A nanobody against holo-[acyl-carrier-protein] synthase

Target, holo-[acyl-carrier-protein] synthase from Actinomycetota: MSGAVVLGVGVDLVHVPSFEQQLELAGSRFAGVFTPGERRDVADRAAGHGGGSGRHLAVRWAAKEALVKAWSASLFGEPPVMGDEALRQVEVVCDAWGRPRLRLLGAVATHLPDVETHLSLAHDADHALAYVLLTH

Starting nanobody, numbered sequentially: QLQLVETGGGLVKPGGSLRLSCVVSGFSSSWYYAAWVRQAPGKELEWVSDISGAYKGPYYADSVKGRFTISTDNAKNTLYLQMSSLKPEDTAVYYCARGDYESSSAYDYWGQGTQVTVSS

The two are predicted to dock like this:
Amino acid sequence: MSGAVVLGVGVDLVHVPSFEQQLELAGSRFAGVFTPGERRDVADRAAGHGGGSGRHLAVRWAAKEALVKAWSASLFGEPPVMGDEALRQVEVVCDAWGRPRLRLLGAVATHLPDVETHLSLAHDADHALAYVLLTH
Amino acid sequence: QLQLVETGGGLVKPGGSLRLSCVVSGFSSSWYYAAWVRQAPGKELEWVSDISGAYKGPYYADSVKGRFTISTDNAKNTLYLQMSSLKPEDTAVYYCARGDYESSSAYDYWGQGTQVTVSS
Repeated sequence: MSGAVVLGVGVDLVHVPSFEQQLELAGSRFAGVFTPGERRDVADRAAGHGGGSGRHLAVRWAAKEALVKAWSASLFGEPPVMGDEALRQVEVVCDAWGRPRLRLLGAVATHLPDVETHLSLAHDADHALAYVLLTH
Repeated sequence: QLQLVETGGGLVKPGGSLRLSCVVSGFSSSWYYAAWVRQAPGKELEWVSDISGAYKGPYYADSVKGRFTISTDNAKNTLYLQMSSLKPEDTAVYYCARGDYESSSAYDYWGQGTQVTVSS
């Protein structure tokens, strides 16, 4: 769009087997970052496809990390502002046709009030990728 | 090759203190996550604490809050875990783990571990 300003860009590439192993750590932070909506979406996709839920969780992790990286880029030279709840406040939602968007919640939404997020996801073999662009 | 080496483990009495160090060798300084993970005898790996340049943290498992402190010295490429008020339940091999800003997951690199034993 004419007039849009890029605040930051983030990308994250996730090796699904390694991510699955990290989810098995006792007290894993990865398990605690997924919203009930994301867990329902992942469960529904795993039930409809072979290969379990790991890759669907991995791509949502990638989306959350890409958002954090894009936001971190927008804060270059300044101290971080994100608290421990931040990754669960970045939610991947899908429309009826499966198109993904980010939904920002809670403190994250408060810190990014007039920011538009743009999300693209890819998954192939053992990798999941997310790209996030922040604009205002 | 990036390598992580833990030191500072040993035998200590309950109530004692230890400081673990994890030195990164090879090309590095672009870290995103740095963590301590432990494995007690016969148990699964357990996350203890981490720190990240993107977050205000650090963060701690409930079992160690108030007793352990994670910190970094970026000039020395070193991650620390200051452990105090140690309990027999803290007996474990302690691993450091790191992910760079370009990493594919939070913890791509792992050390070999250092043994901590808390007993009378």

All structures and binding outcomes here are predicted rather than measured.

1. The first step makes Y101I and S104R in CDR3. The Y101 backbone hydrogen-bonds to target K69, while S104 grazes target L13, V14 and H15. Predicted affinity decreases sharply. No reliable pose emerges, so the lost ring and the added bulky cation are both possible causes.

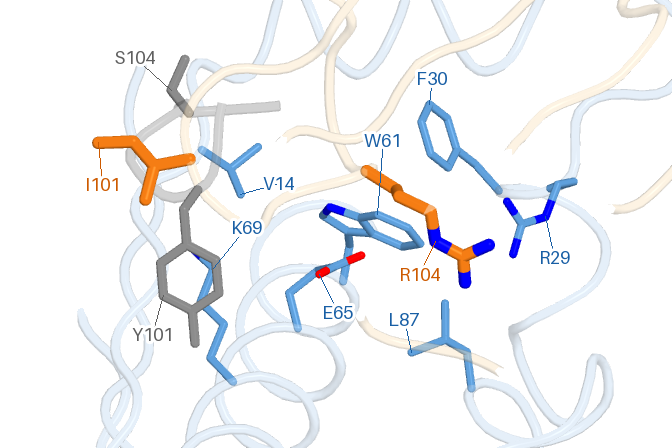
Y101I and S104R on the earlier pose, with old side chains gray, new ones orange, and target residues, including V14, E65 and K69, blue. Only one of the repeated predictions is pictured each time, with dashes for its possible hydrogen bonds; a bond that most other predictions lack is treated as absent in the text.

2. Y55F and Y59R in CDR2 accompany S104T. Y55 rests against target V68, M82 and L87; Y59 contacts target R29 and hydrogen-bonds to the backbone of target D84. The variant is predicted to bind far more weakly and cannot be placed with confidence. Repulsion between the new arginine and target R29 may contribute.

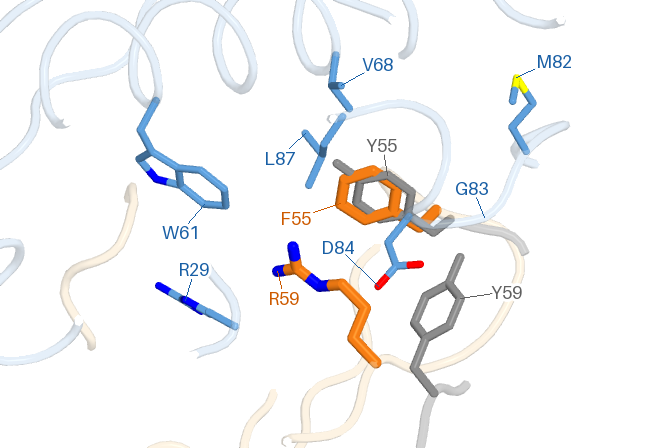
Y55F and Y59R near target R29, V68, M82 and D84.

3. A54Y enlarges a CDR2 residue that skims target V68, S72, P80 and M82, and D100K reverses a CDR3 charge with no steady partner. Predicted affinity increases, and this design becomes the incumbent. Y54 lies against target K69 and S72, plausibly covering helix surface that alanine leaves exposed. K100 makes no lasting contact, though its charge could still matter.

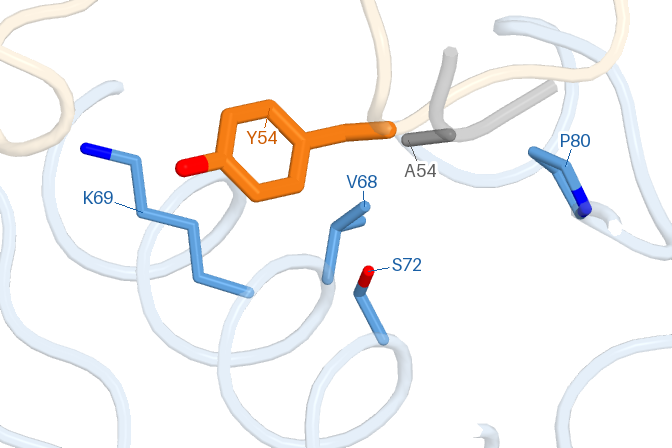
A54Y near target V68, K69, S72 and P80.

4. Next come Y55V, Y59K and A106Y. Y55 now hydrogen-bonds to target E65, Y59 lies along target R29, G83 and D84, and A106 in CDR3 touches target F19. The combination is expected to hurt badly. It yields no dependable pose, perhaps because two interface tyrosines disappear at once.

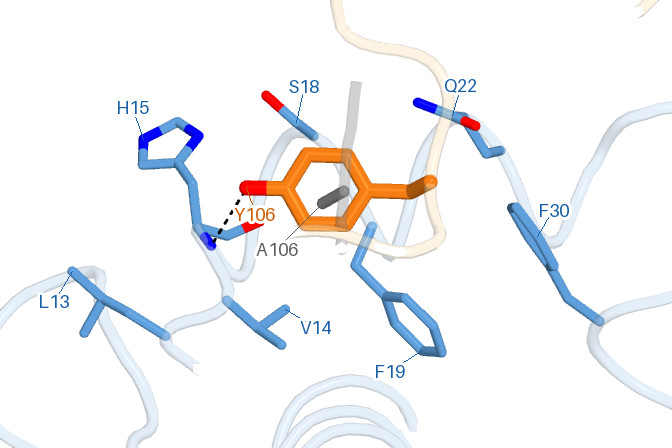
A106Y near target V14, F19, Q22 and F30.

5. Y54W expands the ring lying on target K69 and S72, while K100T removes an unpaired charge. Predicted affinity decreases steeply. W54 keeps both contacts and adds target V68, and T100 has no stable partner, so their contacts do not explain the loss.

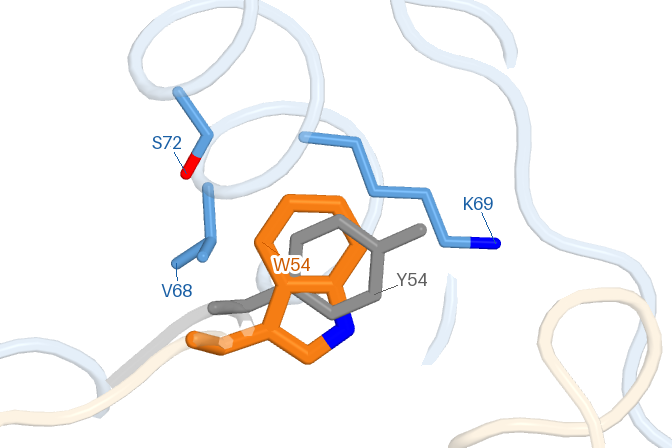
Y54W beside target V68, K69 and S72.

6. D50E lengthens the CDR2 acid salt-bridged to target R29, and Y107P replaces a CDR3 residue that contacts target Q22 and hydrogen-bonds to it through the backbone. The pair is expected to reduce affinity greatly. No convincing complex forms. Proline, lacking an amide hydrogen, could disrupt the backbone bond, and glutamate could misalign the bridge.

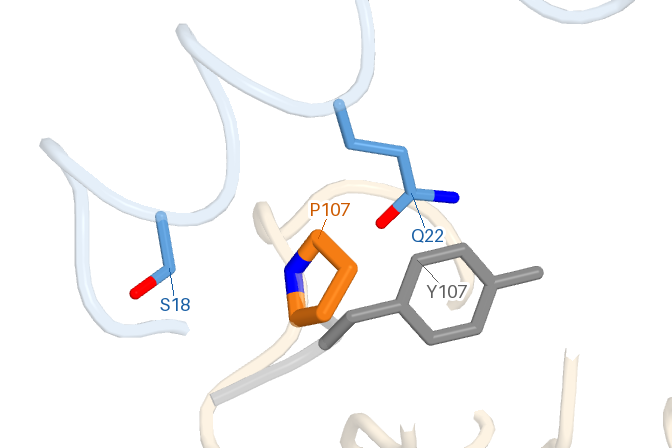
Y107P on the earlier pose, near target S18 and Q22.

7. This step pairs S105L with Y107F in CDR3. S105 hydrogen-bonds to target W61, and Y107 leans on target Q22. The design is predicted to bind more tightly and becomes the incumbent. L105 nestles against target F30, W61 and E65, its backbone bonding to target Q22. F107 keeps the old contacts and adds target L25, while binder S104 gains a hydrogen bond to target E65. Burying leucine against aromatic rings is a likely benefit, though neither edit is tested alone.

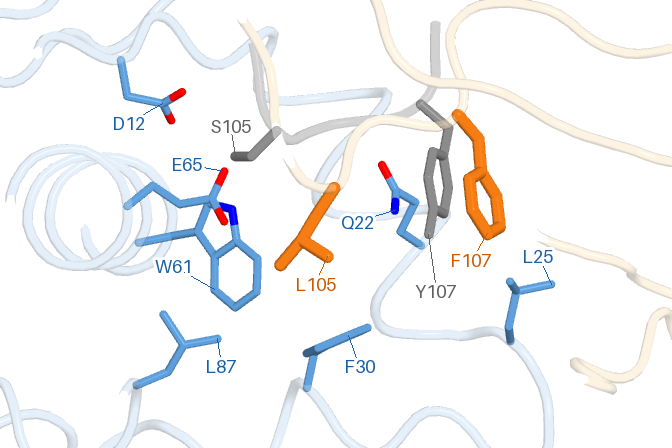
S105L and Y107F among target Q22, L25, F30 and W61.

8. Y54E, E102Y and S103V alter three residues around target K69: Y54 presses on it, the E102 backbone bonds to it, and S103 brushes it. Much weaker binding is predicted, with no trustworthy pose. Losing the aromatic surface at binder position 54 is one possible cause.

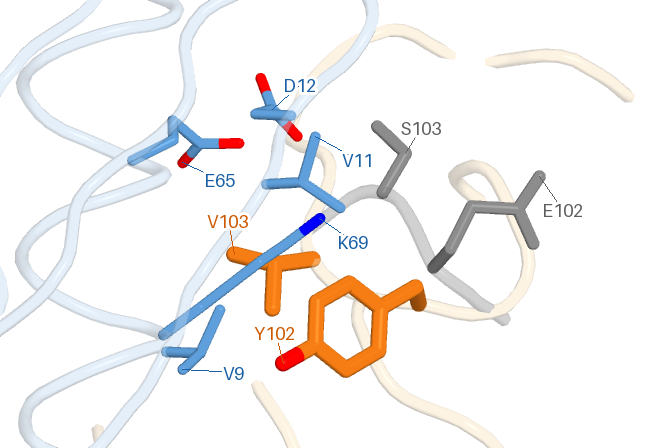
E102Y and S103V on the earlier pose, near target D12, E65 and K69.

9. Y33G and K56G remove two side chains. Y33 in CDR1 grazes target Q22 and F30; K56 in CDR2 contacts target V81 and pairs backbones with target M82. Predicted affinity decreases markedly. G33 has no steady contact, and G56 only skims target P80. Two glycines together may loosen the loops too much.

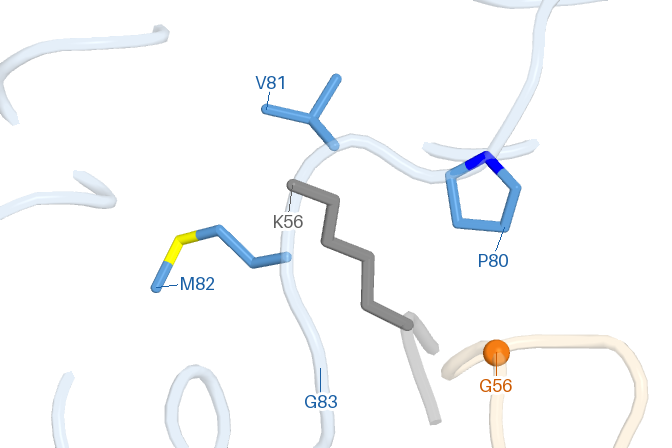
K56G near target P80, V81, M82 and G83.

10. K56G returns with Y101S and A106L. K56 holds target V81 and M82, Y101 now lacks a steady partner, and A106 just reaches target Q22. The trio is expected to enhance affinity and is carried forward. L106 fits against target V14, F19, F30 and W61, G56 loses contact, and S101 brushes target K69. Binder K100 also gains a salt bridge to target D12. Filling the hydrophobic patch is an attractive explanation, but the edits share the credit.

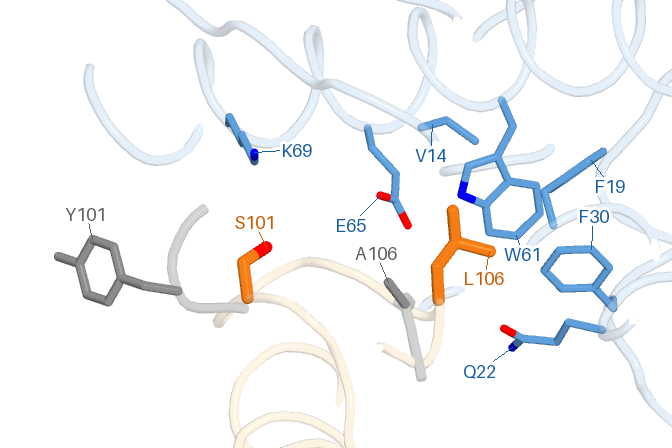
A106L and Y101S with target V14, F19, F30, W61 and K69.

11. Y54N and K100N introduce two amides. Y54 now covers target V68, S72 and P80; K100 pairs with target D12 and bonds to the backbone of target L13. The variant is predicted to bind much more weakly. N54 merely grazes the target's P80 loop, and N100 has no steady partner, suggesting a cost in both packing and charge pairing.

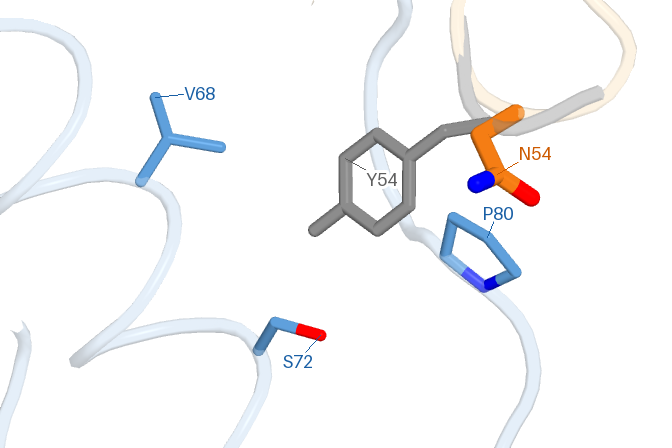
Y54N beside target V68, S72 and P80.

12. G57S in CDR2 and G99A in CDR3 add side chains where neither glycine steadily touches the target. A large decrease in predicted affinity follows. The new residues find no partners either; one or both loops may need backbone angles that favor glycine.

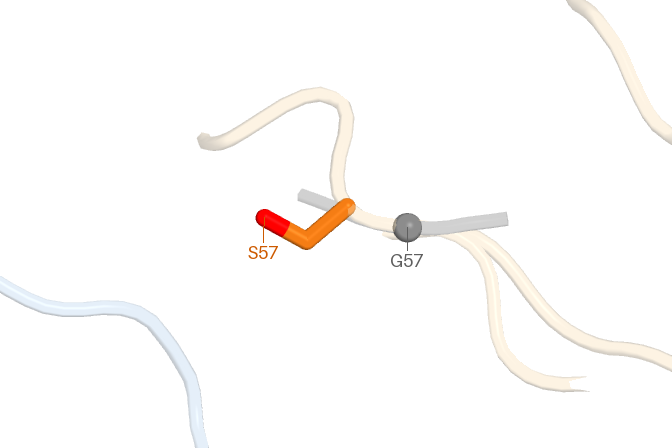
G57S, with no target residue near enough to draw.

13. Y33G is combined with G53A in CDR2. Y33 lightly touches target Q22, and G53 has no regular contact. These edits are expected to hurt considerably. A53 skims target P80, binder Y54 leaves that residue, and binder K100 loses its bonds to target D12 and L13. Small changes in loop shape may therefore disturb more distant contacts.

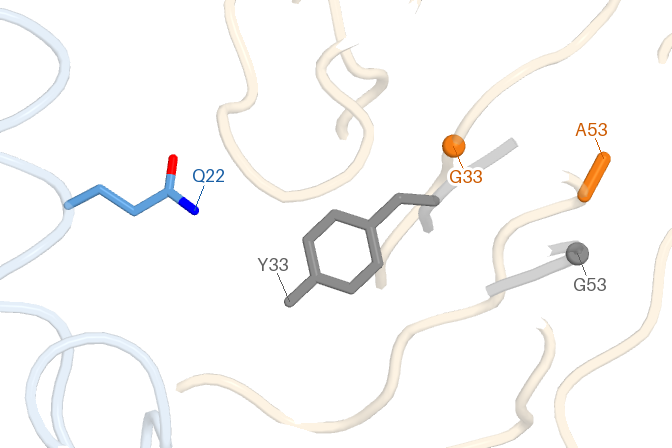
G53A and Y33G with target Q22.

14. The edits are Y54V, S101Y and L105K. Y54 covers target V68, S72 and P80, S101 brushes target K69, and L105 sits against target W61, D84 and L87. Predicted affinity decreases strongly. Y101 engages target K69, but V54 retains only target V68, and K105 meets target S18 instead. Lysine probably avoids burying its charge in leucine's largely nonpolar site.

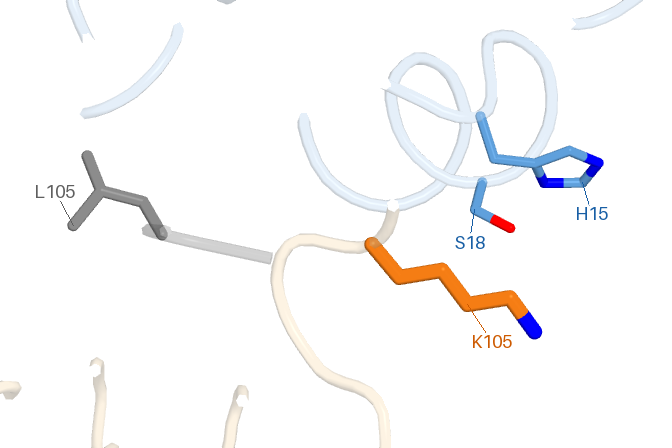
L105K near target H15 and S18, with the old binder laid onto the new pose.

15. G57S, at a position without steady contacts, now accompanies S103T, where serine skims target E65, V68 and K69. Binding is predicted to be far weaker. T103 settles on target V68, while binder Y54 loses target V68 and S72. Suspicion falls on G57S, which step 12 shares.

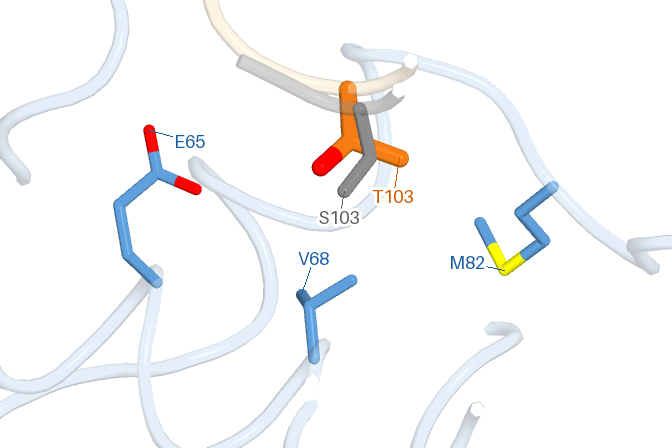
S103T near target E65, V68 and M82, with the old binder laid onto the new pose.

16. S29I in CDR1 and D108E in CDR3 change residues with no lasting target contact. They are expected to reduce affinity substantially. Neither gains a partner, and binder Y54 again leaves target V68 and S72, suggesting an indirect effect of unclear origin.

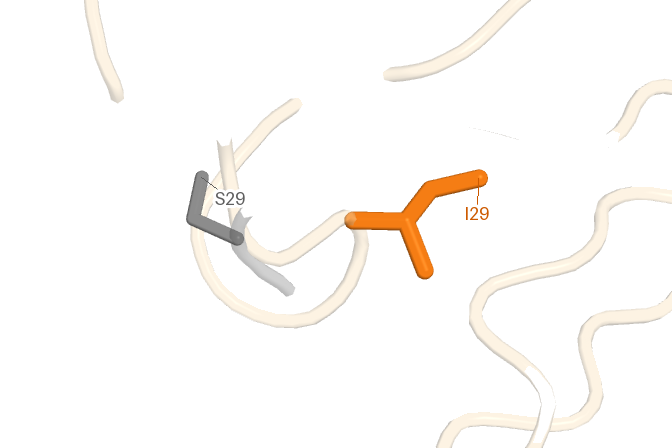
S29I, with the old binder laid onto the new pose and no target residue in range.

17. Y33G joins S103T. Y33 grazes target Q22, and S103 grazes target E65, V68 and K69. Predicted affinity is essentially unchanged, and the incumbent stays. G33 makes no steady contact, while T103 rests on target V68. Their tolerance together suggests that the losses in steps 9, 13 and 15 depend on the accompanying edits.

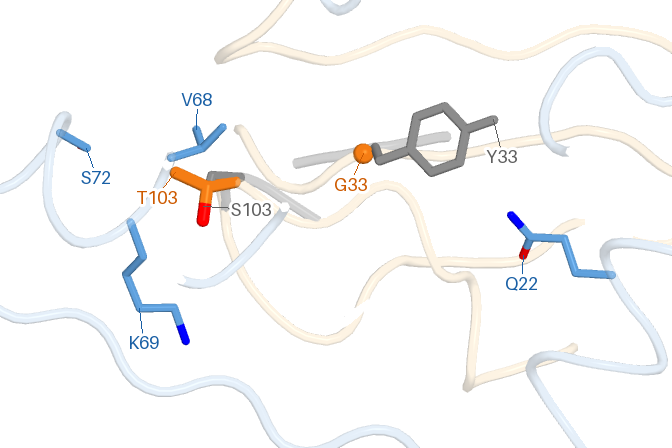
S103T and Y33G with target Q22, V68, K69 and S72.

18. S104H, L105F and F107S remodel CDR3. S104 bonds to target E65, L105 contacts target W61, D84 and L87, and F107 covers target Q22 and L25. The result is predicted to bind far more weakly. In a shifted pose, H104 keeps the hydrogen bond, F105 reaches target V14 and F19, and S107 scarcely meets target Q22. Added bulk may displace the loop just as it loses the support of F107.

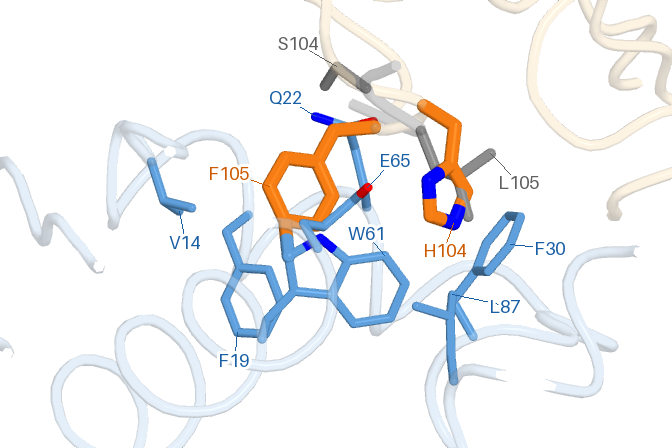
L105F and S104H near target F19, F30, W61 and E65, with the old binder laid onto the new pose.

The best design is the incumbent from step 10, predicted to bind far more tightly than the start and modelled with a confident interface. It carries A54Y, K56G, D100K, Y101S, S105L, A106L and Y107F.

Final sequence: QLQLVETGGGLVKPGGSLRLSCVVSGFSSSWYYAAWVRQAPGKELEWVSDISGYYGGPYYADSVKGRFTISTDNAKNTLYLQMSSLKPEDTAVYYCARGKSESSLLFDYWGQGTQVTVSS

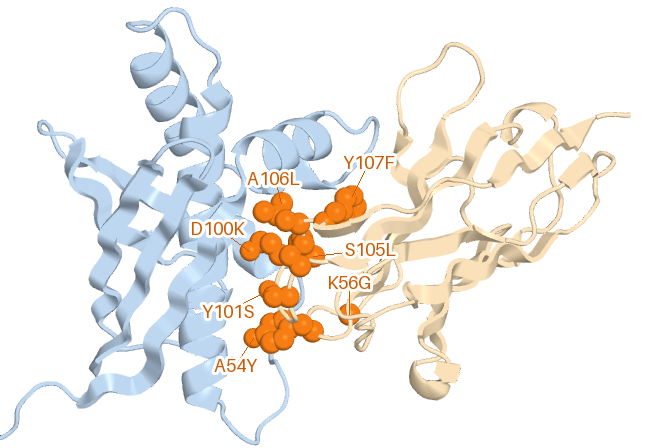
The final complex, with the target pale blue, the binder pale orange and side chains changed from the start as orange spheres.

The predictions favor a hydrophobic stretch in CDR3: L105 against target W61 and L87, L106 against target V14, F19, F30 and W61, and F107 over target Q22 and L25. In CDR2 they favor tyrosines at 54, 55 and 59, covering target V68, S72, P80, D84 and R29. Polar contacts complete the fit, with binder D50 paired to target R29, binder K100 to target D12, and binder S104 to target E65. The binder's framework residues L45 and W47 add backbone bonds to target A26.

Designs fare poorly in the predictions when they replace those tyrosines, put a charge at binder position 105, remove the ring at 107, or add side chains to binder G53, G57 or G99. Because every step combines edits, these preferences for individual positions remain inferences.